The target is a thioesterase from Gammaproteobacteria.

Target sequence: MVVHQGVAHPNMCDIMGHMTTRYYVAMFDDASYHFLFKAFGWAGDHAQTEGVGWADVKHVIDYADEVGAGDLLEISAQLEKIGGKSLTVSYSMFNISRNNLAATLQSTSVYFDLTARKAIPITDAMRDQASTYLAPASP

Starting antibody Fv, with each chain numbered sequentially: VH: EVQLVESGGGLVQPGGSLRLSCSASGFTFSNYAMHWVRQVPGKGLVWISFTQAGGGKKAYADSVRGRFIISRDNAKNTLYLEMNNLRGEDTAVYYCARSGILGFDWGQGTLVTVSS VL: DIQLTQSPDSLAVSLGERATINCKSSQSLHFSHPYLQLLNWYQQRPGQPPRLLIHWAYYRASGVPDRFSGSGFGTDFTLTITSLQAEDVAIYYCQQMKSTEWTFGQGTKLEIK

Predicted structure:
């Protein structure tokens, strides 16, 4: 599913006109919030109202190609795995202006109780909500 | 609601020329790379060309390189394929396609017939 | 260029039965992670343009029935149709997105037996 659309503005680019890595990460981070909202109904204010959130444990980013000023980007998300307390999501950044894959992110995060400061189980209701986004059998 | 409408197909003699157009609507055409794909009647799909959003970089399948020219007019939301020195093997339905992370969005196609 | 070879070229299957279509790539379509197999499956019904069925080898496109599924990795991929229905009569194509030249397999014609 598409979870972010971005533009590489000139101020995101170095003197050679290439988007710097911080903006790849920033767009992936934006995409992750849209994914969590679509899959679980979770929004950032839930930390204050519900005392729950998601804590990032691991990010693996692979850069495939440069992004130039003015390029239009799409990010899709694929839910790879729902563990007991953890979530593994793959994000793919595609340069629609150039017709190439720009980068990928594999993200692992945990469901977290902010008061108790510990990882907590993903509920059966949350699993049911996200089931349509889950990959069928393992690759 | 992506819409791509091809036009300009028809009957042409071998060695002749023809120009196809693809009118785009329902999206910001100037932001997307665009493609031509063809299908010989009763046979499979063959990618033939693309152009980047700004029209800078283009690529062609070997079977059409040097004979076909892809171009675009972003002010008119139109993609073009200029086909020169046409051969019988170029007889096909020609599809305009927009690429994105989820693959192609397709037009309905226009038939080109190269025959004496 | 990346070449895709489908098998069989055609098959006939009885209503309600299972159809299996294979696609072999000349190069690995994997990028970074096992879940990133840069292969799509398309359906083309008679007289219609192609439509996306499966994205990234495994993920059904919007509106695609769950009787369609994809599997495989690297160079070998499979489209499976369970409980075949009359509207599934079509030509099926695999397509790679690893290179900028999005080449197709030659197609597999599916018919009712």
């Amino acid at each position: 599913m598409v979870v972010h659309q971005g533009v590489a503005h000139p101020n995101m680019c170095d003197i050679m006109g290439h988007m710097t890595t911080r903006y790849y990460v920033a767009m992936f981070d934006d995409a992750s919030y849209h994914f969590l909202f679509k899959a679980f109904g979770w929004a950032g204010d839930h930390a204050q109202t519900e005392g729950v959130g998601w804590a990032d444990v691991k990010h693996v980013i692979d850069y495939a190609d440069e992004v130039g000023a003015g390029d239009l980007l799409e990010i899709s998300a694929q839910l790879e795995k729902i563990g007991g307390k953890s979530l593994t999501v793959s994000y793919s950044m595609f340069n629609i202006s150039r017709n190439n894959l720009a980068a990928t992110l594999q993200s692992t995060s945990v469901y977290f109780d902010l008061t108790a400061r510990k990882a907590i189980p993903i509920t059966d209701a949350m699993r049911d909500q996200a089931s349509t986004y889950l990959a069928p059998a393992s690759p | 609601e992506v819409q791509l409408v091809e036009s300009g197909g028809g009957l042409v003699q071998p060695g002749g020329s023809l120009r196809l157009s693809c009118s785009a609507s329902g999206f910001t055409f100037s932001n997307y790379a665009m493609h031509w794909v063809r299908q010989v009647p009763g046979k499979g799909l063959v990618w033939i060309s693309f152009t980047q959003a700004g029209g800078g970089k283009k690529a062609y399948a070997d079977s059409v390189r040097g004979r076909f020219i892809i171009s675009r007019d972003n002010a008119k939301n139109t993609l073009y394929l200029e086909m020169n020195n046409l051969r019988g093997e170029d007889t096909a339905v020609y599809y305009c396609a927009r690429s994105g992370i989820l693959g192609f969005d397709w037009g309905q196609g226009t038939l080109v017939t190269v025959s004496s | 260029d990346i070449q895709l070879t489908q098998s069989p070229d055609s098959l006939a299957v009885s209503l309600g039965e299972r159809a299996t279509i294979n696609c072999k790539s000349s190069q690995s379509l994997h990028f970074s992670h096992p879940y990133l197999q840069l292969l799509n499956w398309y359906q083309q019904r008679p007289g219609q343009p192609p439509r996306l069925l499966i994205h990234w080898a495994y993920y059904r496109a919007s509106g695609v029935p769950d009787r369609f599924s994809g599997s495989g990795f690297g160079t070998d991929f499979t489209l499976t149709i369970t409980s075949l229905q009359a509207e599934d009569v079509a030509i099926y194509y695999c397509q790679q997105m690893k290179s900028t030249e999005w080449t197709f397999g030659q197609g597999t014609k599916l018919e009712i037996k």

All structures and outcomes described here are computational predictions, and none has been tested experimentally.

## Variant 1

VH H35K, F50R and I101L are made together. VH His35 grazes target Asn99 and VH Phe50 rests against it, while VH Ile101 in CDR-H3 covers target Glu74, Ser76, Ser92 and Phe94. The variant is predicted to bind much more weakly than the starting design, which remains the baseline. No reliable binding mode emerges. Two positive charges beside target Asn99 may be hard to accommodate, but the effects are not separated.

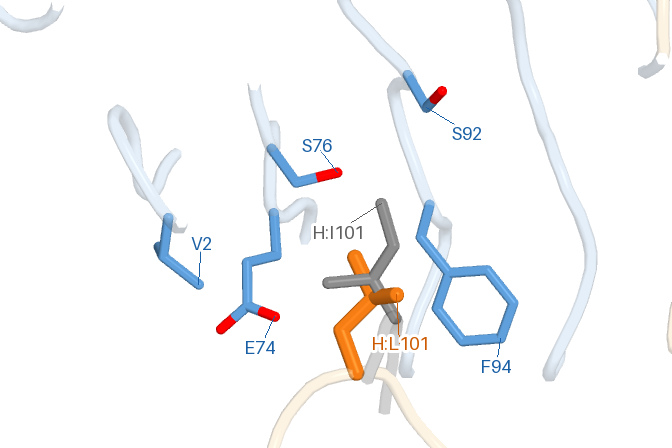
VH I101L, with the old side chain in gray, the new one in orange, and target Val2, Glu74, Ser76, Ser92 and Phe94 in blue. The close-ups each come from a single predicted structure, whose polar contacts are dashed; the description keeps to bonds found in a majority of the models.

## Variant 2

VH Y32R replaces a CDR-H1 ring lying against target Ile96, and VL Y59S replaces a CDR-L2 ring touching target Gln78 and Ala135. The pair is predicted to be tolerated, without gain, and is not kept. VH Arg32 still meets target Ile96, plausibly through its aliphatic stem, whereas VL Ser59 only brushes target Gln78.

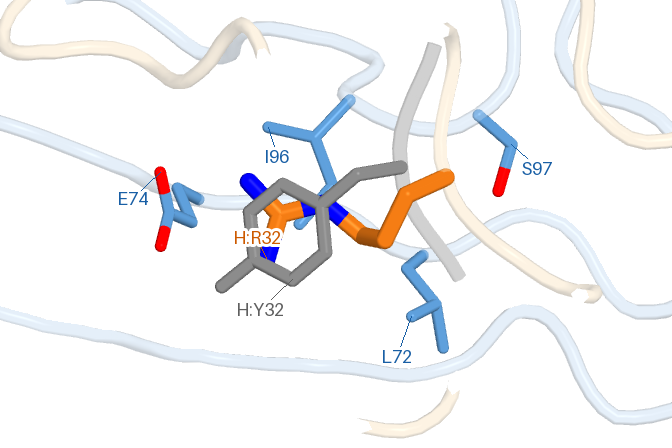
VH Y32R with target Leu72, Glu74, Ile96 and Ser97.

## Variant 3

VH L102N is combined with VL P34D and Y58Q. VH Leu102 contacts target Val2, VL Pro34 contacts target Pro139, and VL Tyr58 spans target Pro136 and Pro139. This design is predicted to bind more weakly, so the baseline stands. The asparagine and aspartate find no lasting partners, and the glutamine makes only marginal contact. Polar groups probably suit these nonpolar patches poorly.

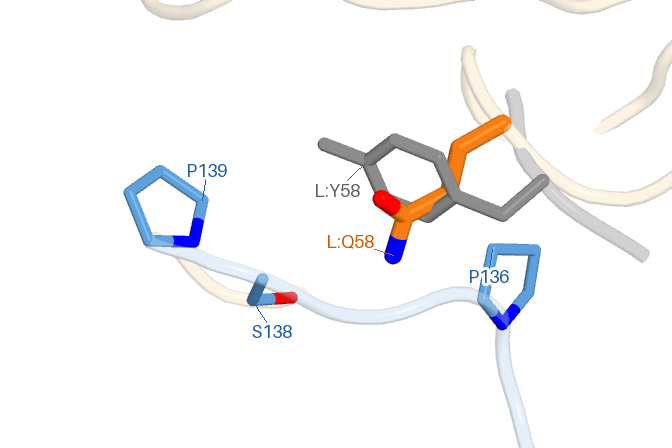
VL Y58Q with target Pro136, Ser138 and Pro139.

## Variant 4

VH N31L alters a CDR-H1 residue that lies against target Leu72 and makes a backbone hydrogen bond to target Ser97. The variant is predicted to bind more tightly and becomes the baseline. Both contacts persist, and hydrogen bonds appear from VH His35 to target Asn99 and from VH Gln52 to the backbone of target Arg98. Leucine is probably a better partner than a polar amide for the target's hydrophobic Leu72.

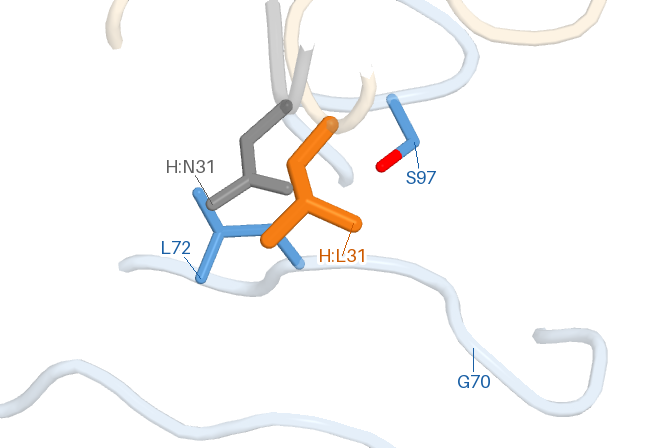
VH N31L with target Gly70, Leu72 and Ser97.

## Variant 5

VH F50Y and VL W102Q change two aromatic residues that touch target Asn99. VL Trp102, in CDR-L3, also meets target Phe94. Together they are predicted to be severely damaging and are dropped. The complex cannot be modelled with confidence, so any explanation is tentative, but this site may not accept an added hydroxyl, the loss of a ring, or both.

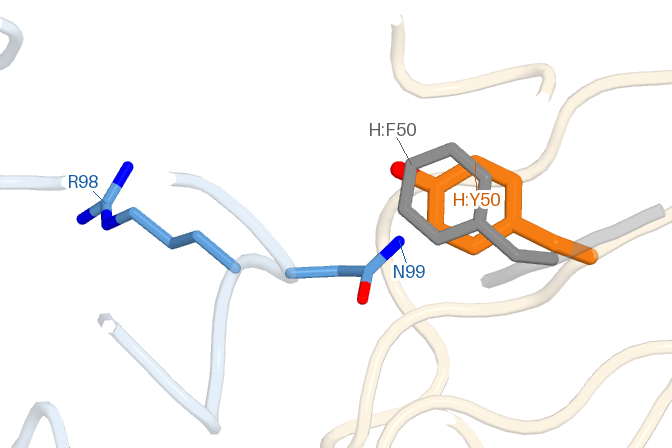
VH F50Y with target Arg98 and Asn99.

## Variant 6

VH A33T enlarges a CDR-H1 residue that touches target Asn99 and shares a main-chain hydrogen bond with target Ile96. The substitution is predicted to be damaging, and alanine stays. Threonine adds hydrogen bonds to the backbone of target Ile96 and Ser97, but target Asn99 loses its bond to VH His35 and its packing with VH Phe50. The branched side chain seems to disturb its neighbours more than its new bonds repay.

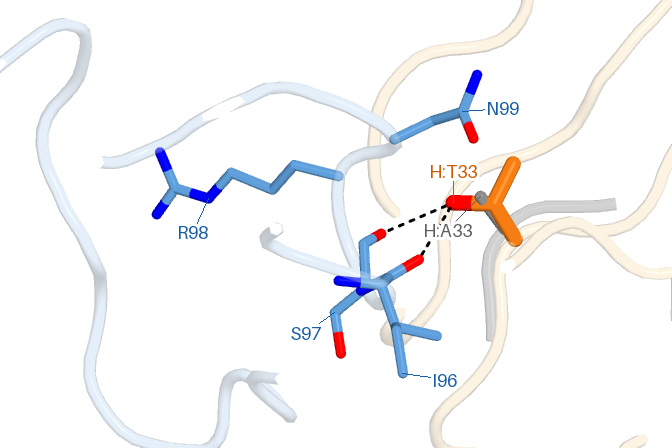
VH A33T with target Ile96, Ser97, Arg98 and Asn99.

## Variant 7

VL W102F puts a smaller ring in place of the tryptophan lying against target Phe94 and Asn99. Predicted binding is essentially unchanged, and the baseline keeps tryptophan. Phenylalanine preserves both contacts, suggesting that a single aromatic ring suffices and the indole nitrogen is dispensable.

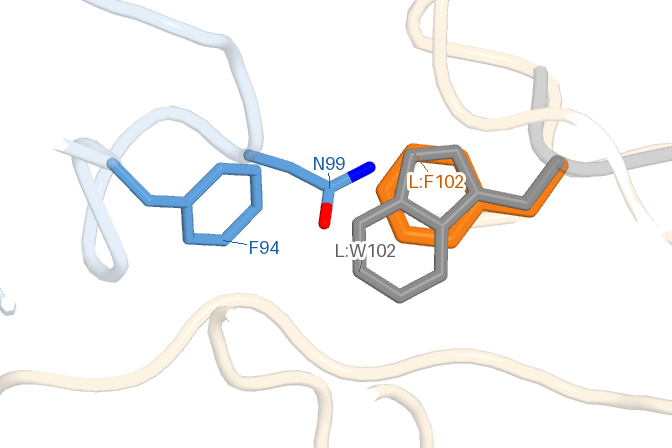
VL W102F with target Phe94 and Asn99.

## Variant 8

VL Y58N replaces a CDR-L2 tyrosine that, in the current baseline, only skims target Ala135 and Pro136. The variant is predicted to bind more weakly and is set aside. Asparagine is similarly peripheral, but VL His33 loses contact with target Glu80 and Gln106, and VH His35 loses its bond to target Asn99. The tyrosine may act indirectly, by supporting nearby loops.

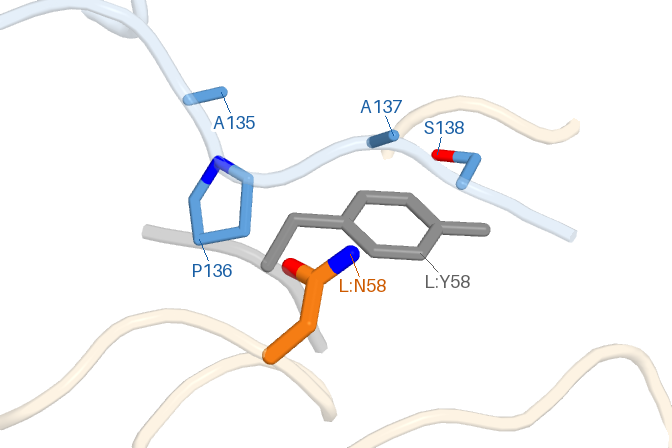
VL Y58N with target Ala135, Pro136, Ala137 and Ser138.

## Variant 9

VL L38I and Y58L alter two residues in light contact with the target, the first at Leu101 and the second at Ala135 and Pro136. The pair is predicted to be strongly damaging and is not adopted. Both replacements keep those faint contacts, while VL Trp56 loses a hydrogen bond to target Ser92. The contacts do not explain so large an effect.

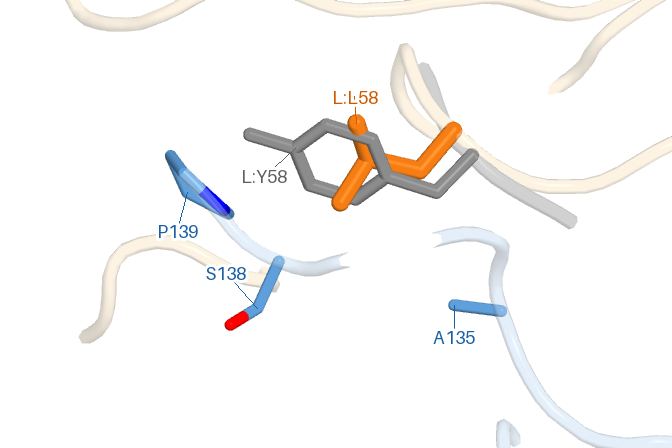
VL Y58L with target Ala135, Ser138 and Pro139.

## Variant 10

VH L31I and Y32F modify adjacent CDR-H1 residues. Both touch target Leu72, with the leucine also bonding through its backbone to target Ser97 and the tyrosine reaching target Ile96. The design is predicted to bind far more weakly, leaving the baseline unchanged. It has no dependable modelled position on the target. Branching near the backbone or loss of the hydroxyl could be responsible, conservative as each appears.

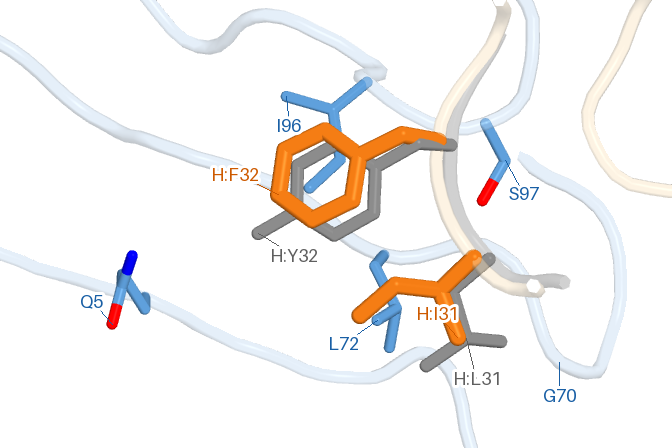
VH L31I and Y32F with target Gln5, Gly70, Leu72, Ile96 and Ser97.

## Variant 11

VL W102V exchanges the ring contacting target Phe94 and Asn99 for a short aliphatic side chain. This variant is predicted to bind more weakly and is discarded. Valine no longer reaches target Phe94 and scarcely meets Asn99. Since phenylalanine is tolerated, the position probably needs the reach or flat face of a ring, beyond hydrophobicity alone.

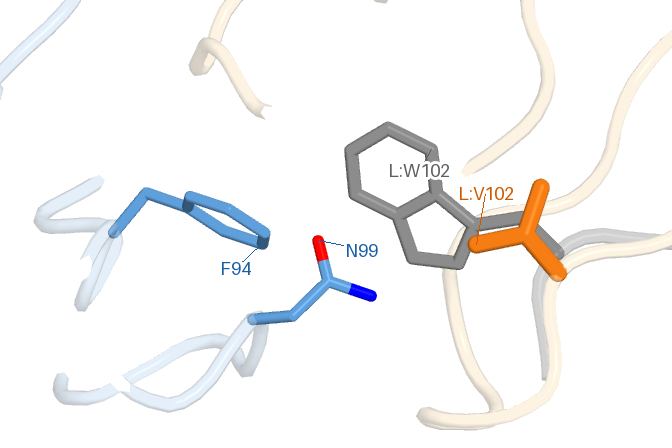
VL W102V with target Phe94 and Asn99.

## Variant 12

VH G54D changes a CDR-H2 residue with no persistent target contact, and VL Y59W enlarges the ring on target Gln78 and Ala135. The combination is predicted to be advantageous, and both substitutions enter the baseline. Tryptophan retains the packing and adds hydrogen bonds to the backbone of target Leu79 and Tyr133, while VH Asp54 remains unengaged. Tryptophan is thus the likelier contributor, although it is not tested alone.

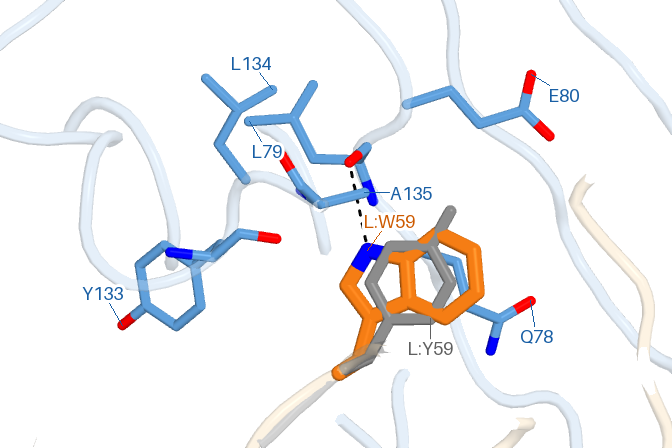
VL Y59W with target Gln78, Leu79, Tyr133 and Ala135.

## Variant 13

VL Y35W and E101D accompany the reversion VL W59Y. VL Tyr35 touches target Glu80, Ala135 and Pro139, VL Glu101 has no regular target partner, and VL Trp59 makes the contacts just described. The set is predicted to be damaging and is not retained. VL Trp35 spreads along target Ala135 to Pro139, but VL Tyr59 lacks the backbone bonds, and VL Phe31 leaves target Asp62. The broader packing apparently fails to offset such losses.

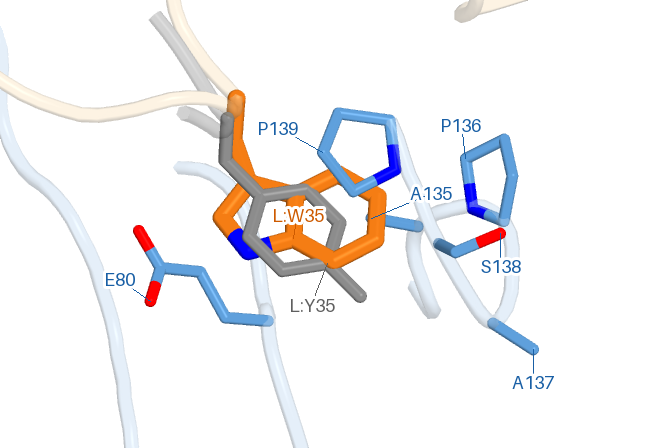
VL Y35W with target Glu80 and Ala135 through Pro139.

## Variant 14

VH A33I and A53S are combined with VL W56L. The alanines form main-chain hydrogen bonds with target Ile96 and Ser97, respectively, and VL Trp56 touches target Gln78 and bonds to target Ser92. The variant is predicted to bind much more weakly, and the baseline holds. All these hydrogen bonds disappear, as does that between VH Leu31 and target Ser97. As with threonine, extra bulk at VH position 33 may spoil the close fit, though the other substitutions could contribute.

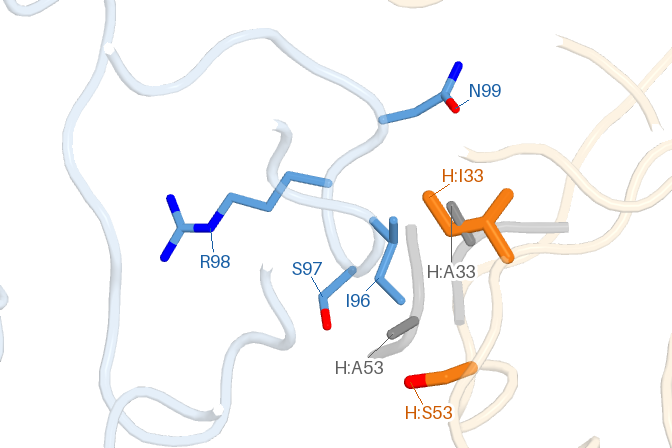
VH A33I and A53S with target Ile96, Ser97, Arg98 and Asn99.

## Variant 15

VH F50D and L102M are made with VL R60G. VH Phe50 rests on target Asn99 and VH Leu102 on target Val2, while VL Arg60 makes no sustained target contact. These changes are predicted to be highly damaging and are left out. Methionine still reaches target Val2, but aspartate loses target Asn99, as does VH His35. Replacing a ring with a charge there is a plausible cause, though not an isolated one.

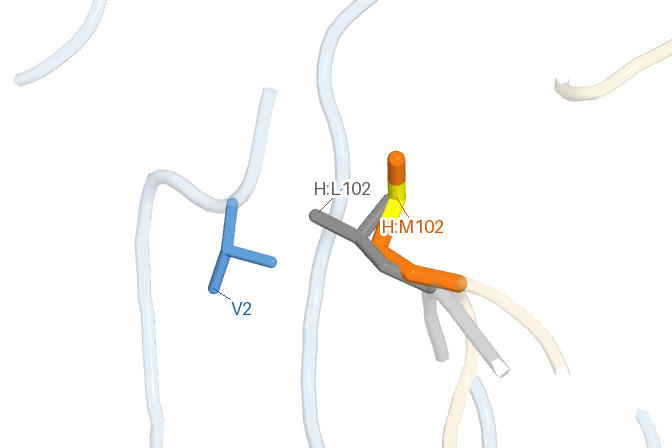
VH L102M with target Val2.

## Variant 16

VH Q52E and I101V are joined by VL L36N. VH Gln52 lies against target Arg98 and bonds to its backbone, VH Ile101 covers target Glu74 to Ser76, Ser92 and Phe94, and VL Leu36 touches target Thr104. The design is predicted to bind more tightly, and all three substitutions pass into the baseline.

VH Glu52 and the previously introduced VH Asp54 now both form salt bridges with target Arg98. VL Asn36 adds a hydrogen bond to target Thr104, and VH Val101 keeps target Glu74, Ser76 and Phe94 while releasing Ile75 and Ser92. Better polar pairing may explain the gain, but no single substitution can be credited.

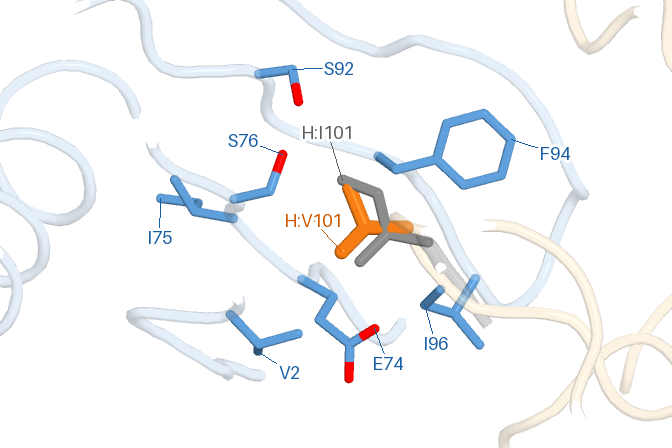
VH I101V with target Glu74, Ile75, Ser76, Ser92 and Phe94.

## Variant 17

VH E52Q reverts the glutamate that forms a salt bridge with target Arg98. The reversion is predicted to be tolerated, with binding about the same, and glutamate is kept. Glutamine still lies against the arginine and regains its hydrogen bond to the backbone. The two interactions seem interchangeable, so this charge alone is unlikely to account for the preceding gain.

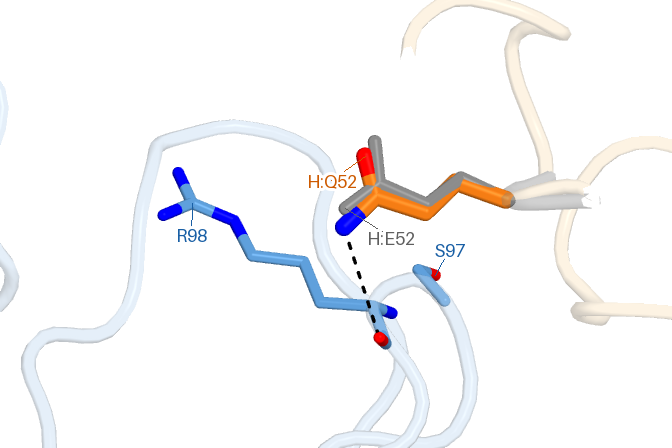
VH E52Q with target Ser97 and Arg98.

## Final design and target preferences

Variant 16 is the best design overall, carrying VH N31L, Q52E, G54D and I101V with VL L36N and Y59W. It is predicted to bind much more tightly than the starting design, and its interface is modelled with confidence.

Final sequence: VH: EVQLVESGGGLVQPGGSLRLSCSASGFTFSLYAMHWVRQVPGKGLVWISFTEADGGKKAYADSVRGRFIISRDNAKNTLYLEMNNLRGEDTAVYYCARSGVLGFDWGQGTLVTVSS VL: DIQLTQSPDSLAVSLGERATINCKSSQSLHFSHPYNQLLNWYQQRPGQPPRLLIHWAYWRASGVPDRFSGSGFGTDFTLTITSLQAEDVAIYYCQQMKSTEWTFGQGTKLEIK

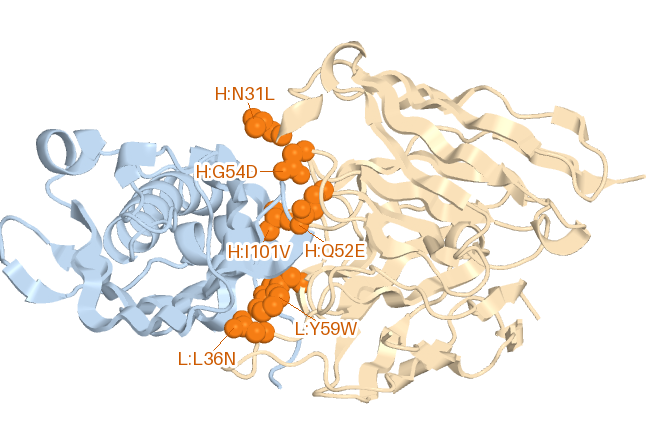
The final complex, with the target in pale blue, the binder in pale orange and side chains that differ from the start as orange spheres.

The predictions favor a close fit around the target loop from Ile96 to Asn99. Small residues, VH Ala33 and Ala53, pair with its backbone, while aromatic rings at VH 50 and VL 102 flank target Asn99. Either tryptophan or phenylalanine serves at VL 102. Nearby, leucine at VH 31 suits target Leu72, and target Arg98 accepts glutamate or glutamine at VH 52, alongside VH Asp54.

Across the target's strands, the favored design places the aliphatic VH Val101 and Leu102 on target Phe94 and Val2, and the polar VL Ser32, His33 and Asn36 against target Asp62, Glu80, Gln106 and Thr104. Toward the target's proline-rich tail it keeps VL Pro34, Tyr35 and Tyr58, with VL Trp59 also bonding to the backbone of target Leu79. Several of these preferences rest only on modelled contacts or combined substitutions.

The single substitutions argue against a larger, branched residue at VH 33, a short aliphatic one at VL 102 and a small polar one at VL 58. Less directly, the predictions also disfavor charge at VH 50, polar replacements facing target Val2 and Pro139, and even a conservative joint change of VH Leu31 and Tyr32.